# Minibinder variants against a bacterial DUF4280 domain-containing protein

Target, a bacterial DUF4280 domain-containing protein: MSKYVCNGAMLKCSMGMAPSSLMVLPANRVMNNSQPAANIMDNKPMVNIMPFGMCQSLTNPMVASATSAALGVLTPMPCIPNTVAPWAPGMPTTLIANQPALTSDCKLTCMWAGMIEILNPGQITVQT

Starting binder: DYRAFIRHYREAMRDFRDVVREQADFHSLRAQRRAEREMDELFRLLDRYEAIVDQMGPAEFARAMLEVIARLKAINRKYLQ

All structures and binding outcomes described here were computed, and none was measured.

## The end of helix 1 and the face of helix 3

Round 1 made p.Gln23Met in binder helix 1, where the glutamine lay against target Pro26. With this replacement, the complex was predicted to form about as readily as with the starting design, which remained the incumbent. Methionine rested on the same proline, suggesting that the contact did not need an amide.

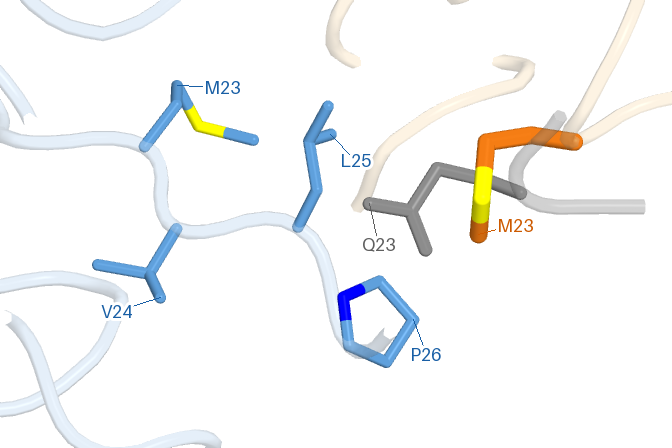
Binder p.Gln23Met beside target Met23, Val24, Leu25 and Pro26, with the old side chain gray, the new one orange and target residues blue. Dashes in these pictures mark polar contacts in a single prediction; the discussion ignores those that don't recur across predictions.

Round 2 made p.Ile69Val in binder helix 3, shortening a side chain that touched target Pro51. Here the replacement kept predicted binding steady, and the incumbent stayed. Valine still reached Pro51, so the extra carbon seemed dispensable, although binder Lys73 lost its hydrogen bond to that proline's backbone.

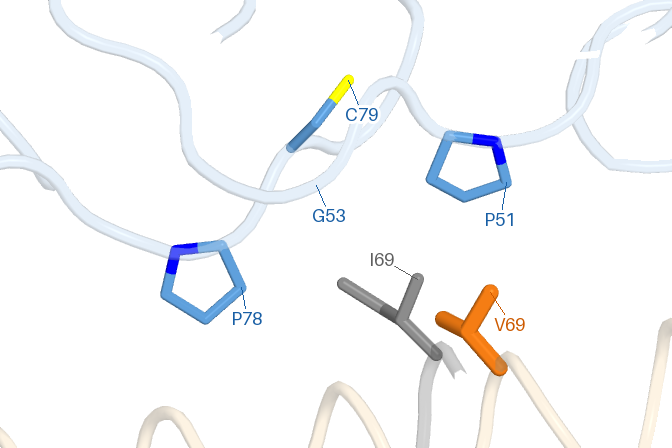
Binder p.Ile69Val near target Pro51, Gly53, Pro78 and Cys79.

Round 3 combined p.Ala62Met/p.Asn76Gln in helix 3. The alanine had grazed target Met54 and Pro78, and the asparagine had hydrogen-bonded to target Ser21. The variant was predicted to bind worse. It could not be placed reliably on the target, so no contacts explained the decline or singled out either replacement.

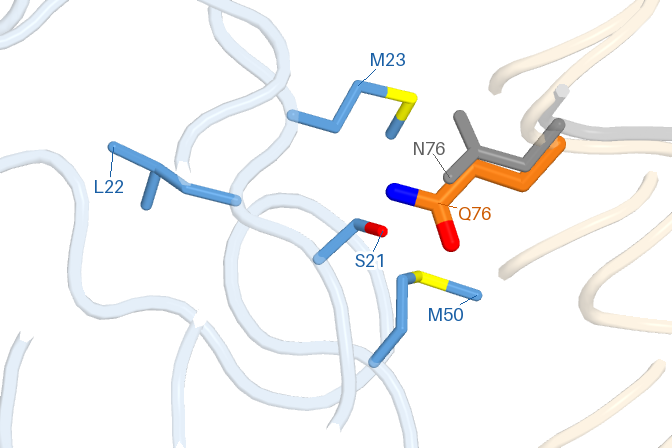
Binder p.Asn76Gln with target Ser21, Leu22, Met23 and Met50.

## Around target Ile80 and Met46

Round 4 made p.His8Met in helix 1, where histidine only brushed target Ile80. The variant was expected to bind far more tightly than the incumbent, and took its place. Methionine packed against target Ile80 and Trp112, while binder Tyr9 gained a hydrogen bond to the backbone of target Pro78. A flexible, nonpolar chain probably fitted this hydrophobic patch better than a polar ring.

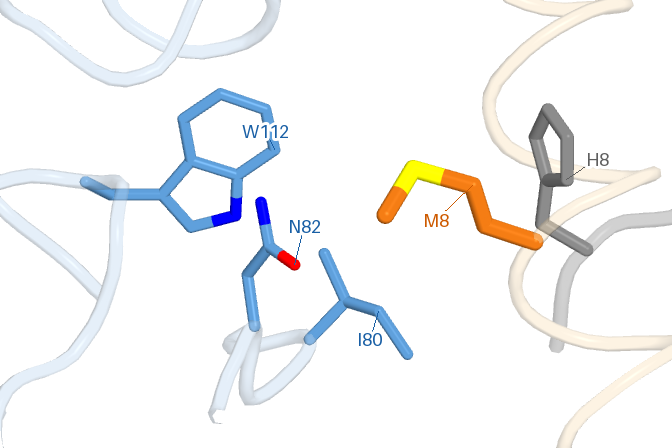
Binder p.His8Met beside target Ile80, Asn82 and Trp112.

Round 5 added p.Phe16Trp to the Met8 design, enlarging a helix 1 ring that skimmed target Met46 and Val47. The computed outcome was a less stable complex. Tryptophan settled on both residues, but binder Ala12 lost target Met46 and binder Val19 lost target Leu25. The larger ring may have made its contacts at its neighbours' expense.

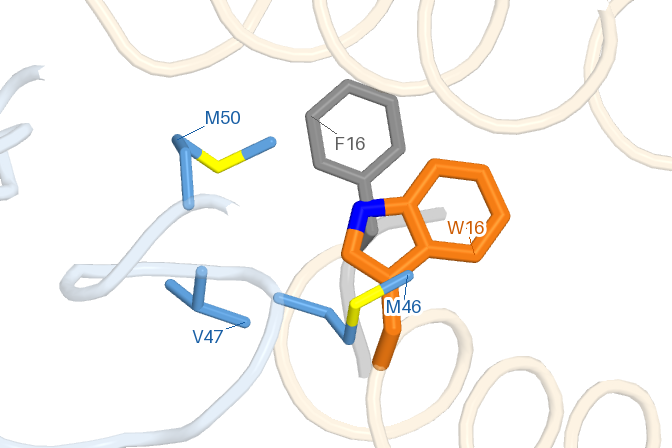
Binder p.Phe16Trp near target Met46, Val47 and Met50.

Round 6 tried p.Met8Leu, exchanging the binder methionine that rested on target Ile80 and Trp112. In the prediction, this looked like a worse binder than the incumbent. Leucine hardly reached either residue, suggesting that the site needed methionine's length and flexibility as well as its hydrophobicity.

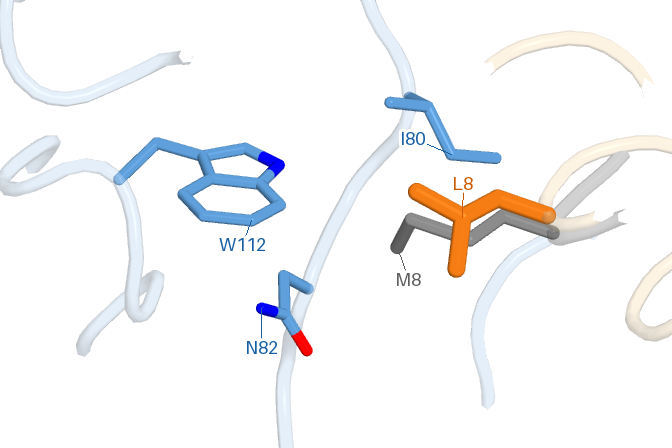
Binder p.Met8Leu with target Ile80, Asn82 and Trp112.

Round 7 made p.Leu72Ile in helix 3, where leucine lightly touched target Met46 and Met50. With isoleucine there, the complex was predicted to form less readily. Contact with both methionines stayed marginal, and binder Tyr9 lost its hydrogen bond to target Pro78. Branching nearer the backbone may have suited the helix less well, but the local contacts offered no explanation.

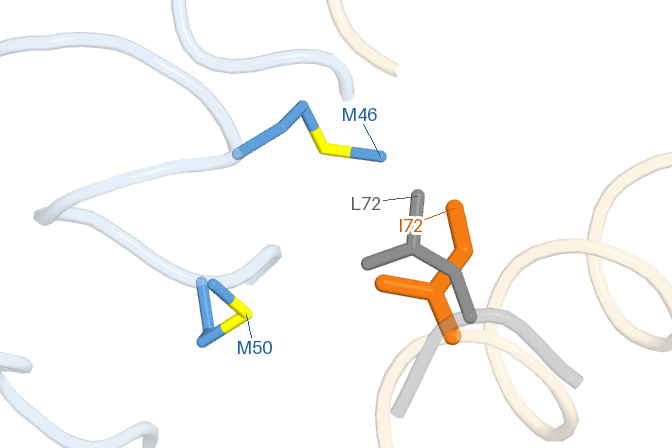
Binder p.Leu72Ile beside target Met46 and Met50.

Round 8 made p.Tyr9Leu in helix 1. The tyrosine had packed against target Met46 and Ile80 and hydrogen-bonded to the target backbone at Pro78 and Cys79. Here the replacement lowered predicted binding. Leucine kept only the Ile80 contact, and binder Met8 came off target Trp112. Tyrosine probably suited this spot because its ring covered nonpolar side chains while its hydroxyl paired with exposed loop backbone.

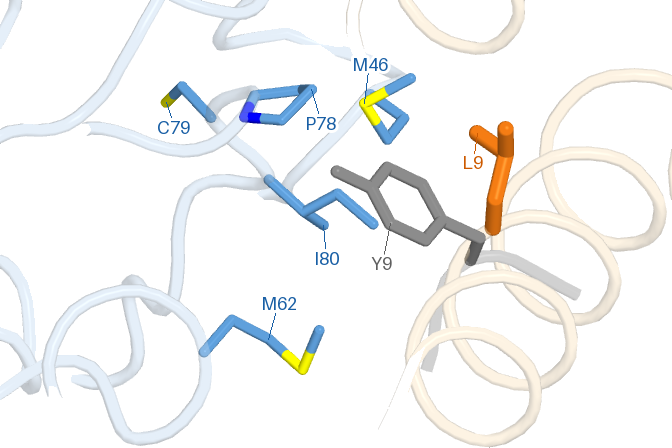
Binder p.Tyr9Leu among target Met46, Met62, Pro78, Cys79 and Ile80.

## The patches at target Met77 and Met23

Round 9 made p.Ala62Leu in helix 3, where the incumbent's alanine sat against target Met77 and Pro78. The variant was predicted to bind far worse. The binder adopted a different pose, with the leucine on target Pro51 and Pro78. The earlier arrangement probably had room for little more than a methyl group.

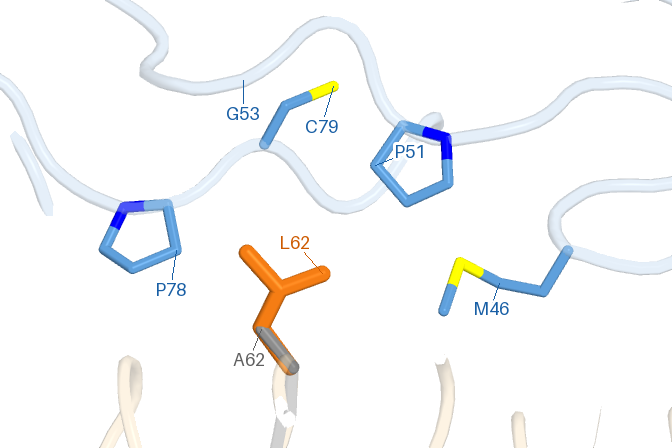
Binder p.Ala62Leu near target Met46, Pro51 and Pro78, with the old binder laid onto the new pose.

Round 10 combined p.Tyr2Phe/p.Met8Ile in helix 1. The tyrosine had touched target Met77, and the methionine target Ile80 and Trp112. The variant was expected to bind less tightly than the incumbent. Phenylalanine reached target Met62, Ser65 and Met77, but isoleucine held only Trp112, and binder Tyr9 lost its hydrogen bonds to the target backbone. Losing methionine's reach was a plausible cause, as in round 6, though neither replacement was tested alone.

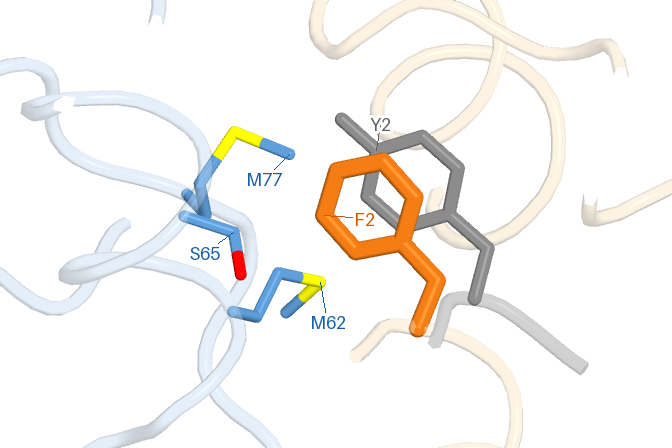
Binder p.Tyr2Phe with target Met62, Ser65 and Met77.

Round 11 combined p.Ala12Trp/p.Asn76Phe. The helix 1 alanine had rested on target Met46, while the helix 3 asparagine grazed target Met23 and Met50. The modelled outcome was a greatly destabilized complex. The pose shifted, putting tryptophan on target Val47 and phenylalanine on target Asn7, Met23, Val24 and Leu25, while binder Met8 lost target Ile80. One or both rings may have levered the binder out of position.

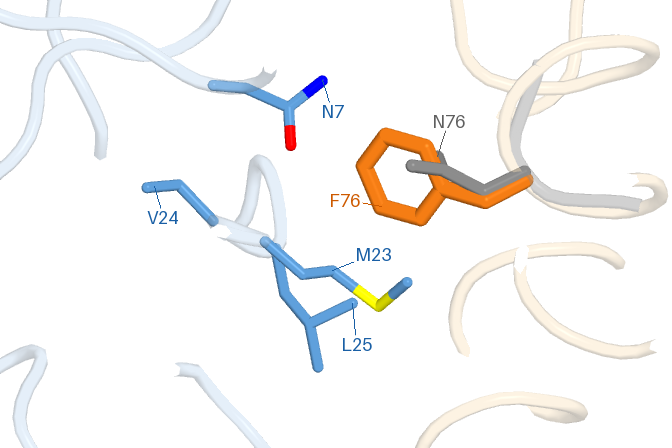
Binder p.Asn76Phe near target Asn7, Met23, Val24 and Leu25, with the old binder overlaid on the new pose.

Round 12 combined p.Asp15Met/p.Ala62Leu. The helix 1 aspartate had scarcely met target Val47, whereas the alanine packed against target Met77 and Pro78. As modelled, this looked like a much worse binder than the incumbent. No dependable pose emerged. Leucine at binder position 62 had been very costly alone and could have accounted for the result, leaving the methionine's effect unknown.

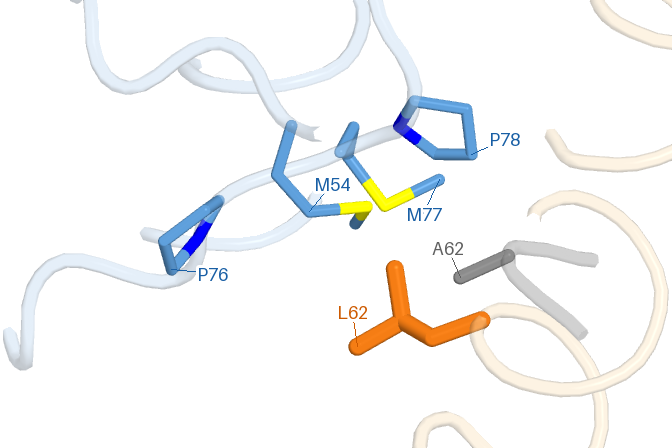
Binder p.Ala62Leu beside target Met54, Pro76, Met77 and Pro78.

Round 13 combined p.Gln23Arg/p.Leu80Gln. The glutamine had touched target Leu25, and the leucine, in the binder's C-terminal loop, target Met23. With both replacements, the complex was predicted to form less readily. Each new side chain made only glancing contacts, including with target Met23, and binder Met8 lost target Trp112. More polar groups may have suited this nonpolar patch poorly, though their effects were not separated.

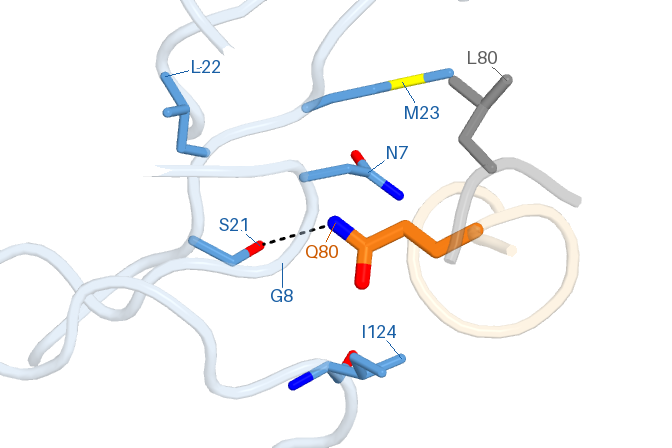
Binder p.Leu80Gln near target Asn7, Ser21 and Met23, with the old binder superposed on the new pose.

Round 14 combined p.Pro58Leu/p.Asn76Trp in helix 3. The proline had lain against target Ala66 and Met77, and the asparagine had brushed target Met23 and Met50. Here the pair lowered computed binding. Tryptophan spread over target Met23, Val24, Leu25 and Met50 and hydrogen-bonded to the backbone of target Val47. However, leucine gave up the proline's packing, and binder Tyr9 lost its bond to target Pro78. Such losses apparently outweighed the new contacts.

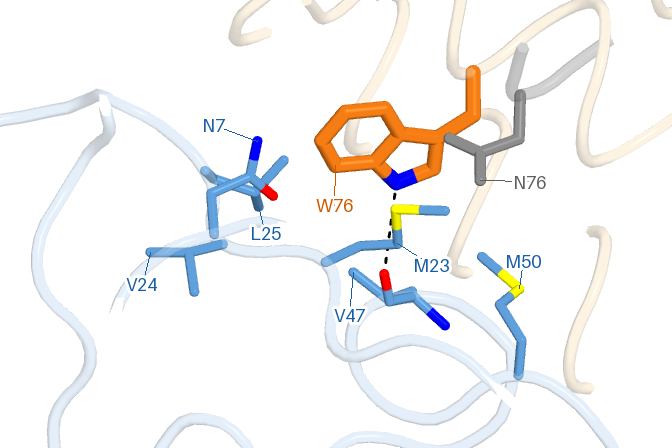
Binder p.Asn76Trp among target Met23, Val24, Leu25, Val47 and Met50.

Round 15 made p.Leu80Met at the binder loop residue that leaned on target Met23. The variant was predicted to bind worse. Methionine merely skimmed target Leu25, and the bond from binder Tyr9 to target Pro78 was again absent. Together with round 13, this suggested that compact, branched leucine sat here better than a more flexible chain.

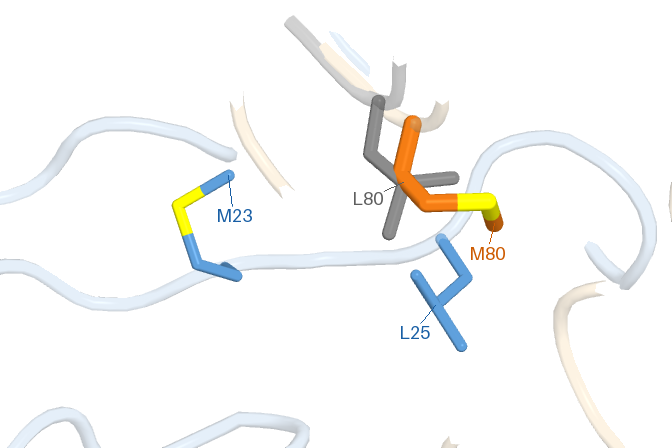
Binder p.Leu80Met with target Met23 and Leu25.

Round 16 tried p.Ala62Met alone, at the helix 3 alanine facing target Met77 and Pro78. The variant was expected to bind far less tightly than the incumbent. Methionine lay on target Met54 instead, binder Met8 lost target Trp112, and binder Tyr9 lost its bond to target Pro78. Even a flexible side chain appeared too large for this close approach.

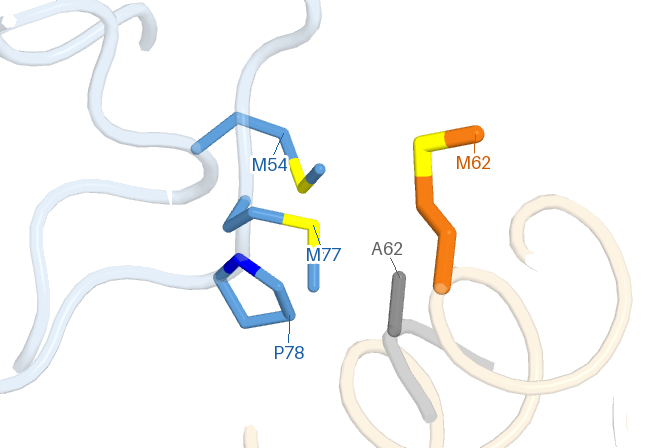
Binder p.Ala62Met beside target Met54, Met77 and Pro78.

## Target Pro61 and the Met46 loop

Round 17 made p.Phe5Gly in helix 1, removing a ring that packed against target Pro61, Met62 and Ile80. The predicted outcome was a far more stable complex, and this variant, still carrying Met8, became the incumbent. Glycine hardly touched target Met62, but the backbone of binder Asp1 now hydrogen-bonded to target Ser65 and to the backbone of target Pro61. Binder Tyr2 also gained target Met62. Removing the ring probably let the binder's N-terminus settle against this target helix.

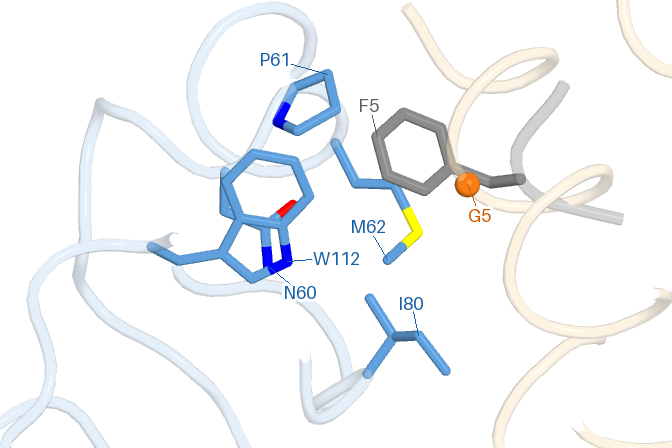
Binder p.Phe5Gly among target Asn60, Pro61, Met62, Ile80 and Trp112.

Round 18 added p.Phe16Val to the Gly5/Met8 design, where the phenylalanine grazed target Met46 and Val47. In the prediction, it looked like neither a better nor a worse binder, so the incumbent stayed. Valine packed against target Met46, and binder Asn76 gained hydrogen bonds to the target backbone at Met46 and Val47, while other packing was lost. The position apparently did not require an aromatic ring.

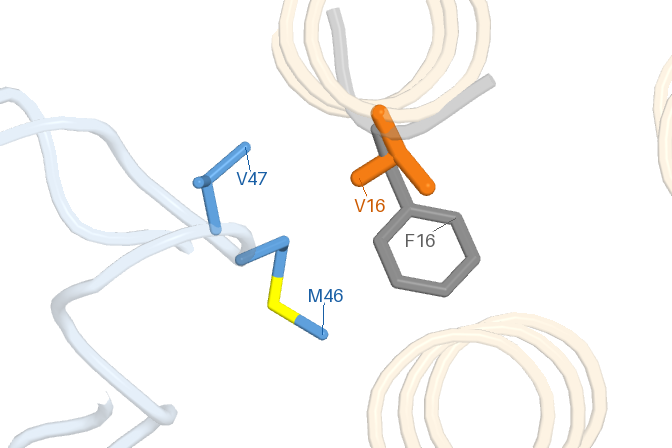
Binder p.Phe16Val near target Met46 and Val47.

Round 19 combined p.Ala12Arg/p.Leu72Tyr. The helix 1 alanine had touched target Pro45 and Met46, and the helix 3 leucine target Met46. With both replacements, the complex was predicted to form more readily, and the variant became the incumbent. Arginine kept the alanine's contacts, added target Ile80 and hydrogen-bonded to the backbone of target Pro81. Tyrosine covered target Met46, Met50 and Pro51 and bonded to the Met46 backbone. Pairing packing with backbone hydrogen bonds probably suited these loops, although neither replacement could be credited alone.

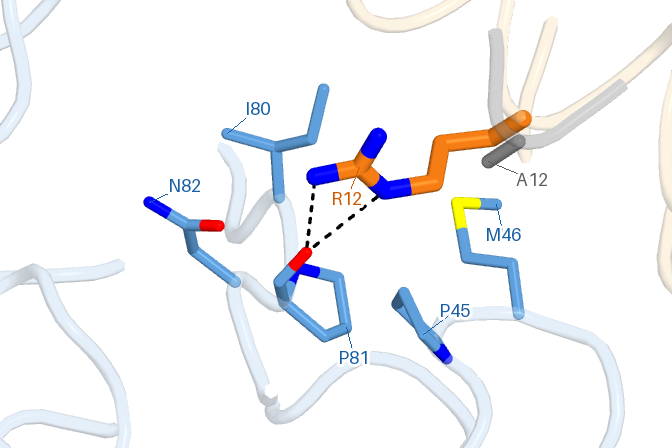
Binder p.Ala12Arg with target Pro45, Met46, Ile80, Pro81 and Asn82.

## The interface as a whole

The best design carried p.Phe5Gly/p.His8Met/p.Ala12Arg/p.Leu72Tyr. It was predicted to bind far better than the starting design, and its interface was modelled with confidence.

Its sequence: DYRAGIRMYRERMRDFRDVVREQADFHSLRAQRRAEREMDELFRLLDRYEAIVDQMGPAEFARAMLEVIARYKAINRKYLQ

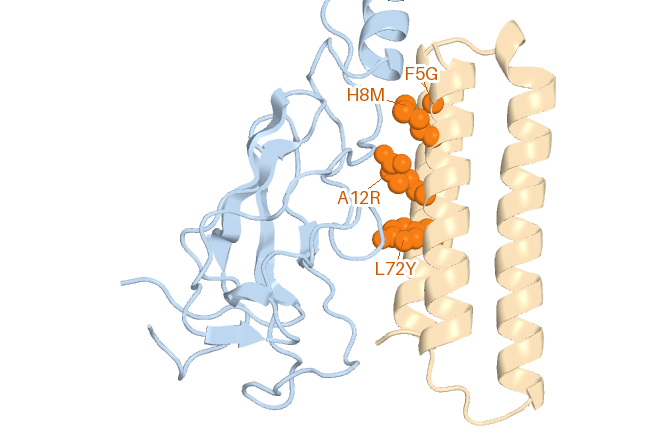
The whole final complex, with the target pale blue, the binder pale orange and the side chains that differ from the start as orange spheres.

The predictions favored a binder that covered the target's methionine- and proline-rich loops while hydrogen-bonding to their backbone. On binder helix 1, that meant a long, unbranched methionine at position 8 to span target Ile80 and Trp112, and a tyrosine at position 9 to reach the target backbone at Pro78 and Cys79. Binder Arg12 and Tyr72, favored as a pair, extended the same mix of packing and hydrogen bonding around target Met46.

Where the chains came close, the predictions favored small residues: glycine over phenylalanine at binder position 5, and alanine at binder position 62. They tolerated binder Val16, Met23 and Val69, each tried separately and without gain.

They disfavored leucine or methionine at binder position 62 very strongly, and also went against binder Leu8, Leu9, Trp16, Ile72 and Met80. Aromatic residues at binder position 76 appeared only in disfavored pairs, despite their broad contacts. Added contact at one site often came with losses at binder Met8 or Tyr9, and the predictions generally preferred designs that kept those anchors seated.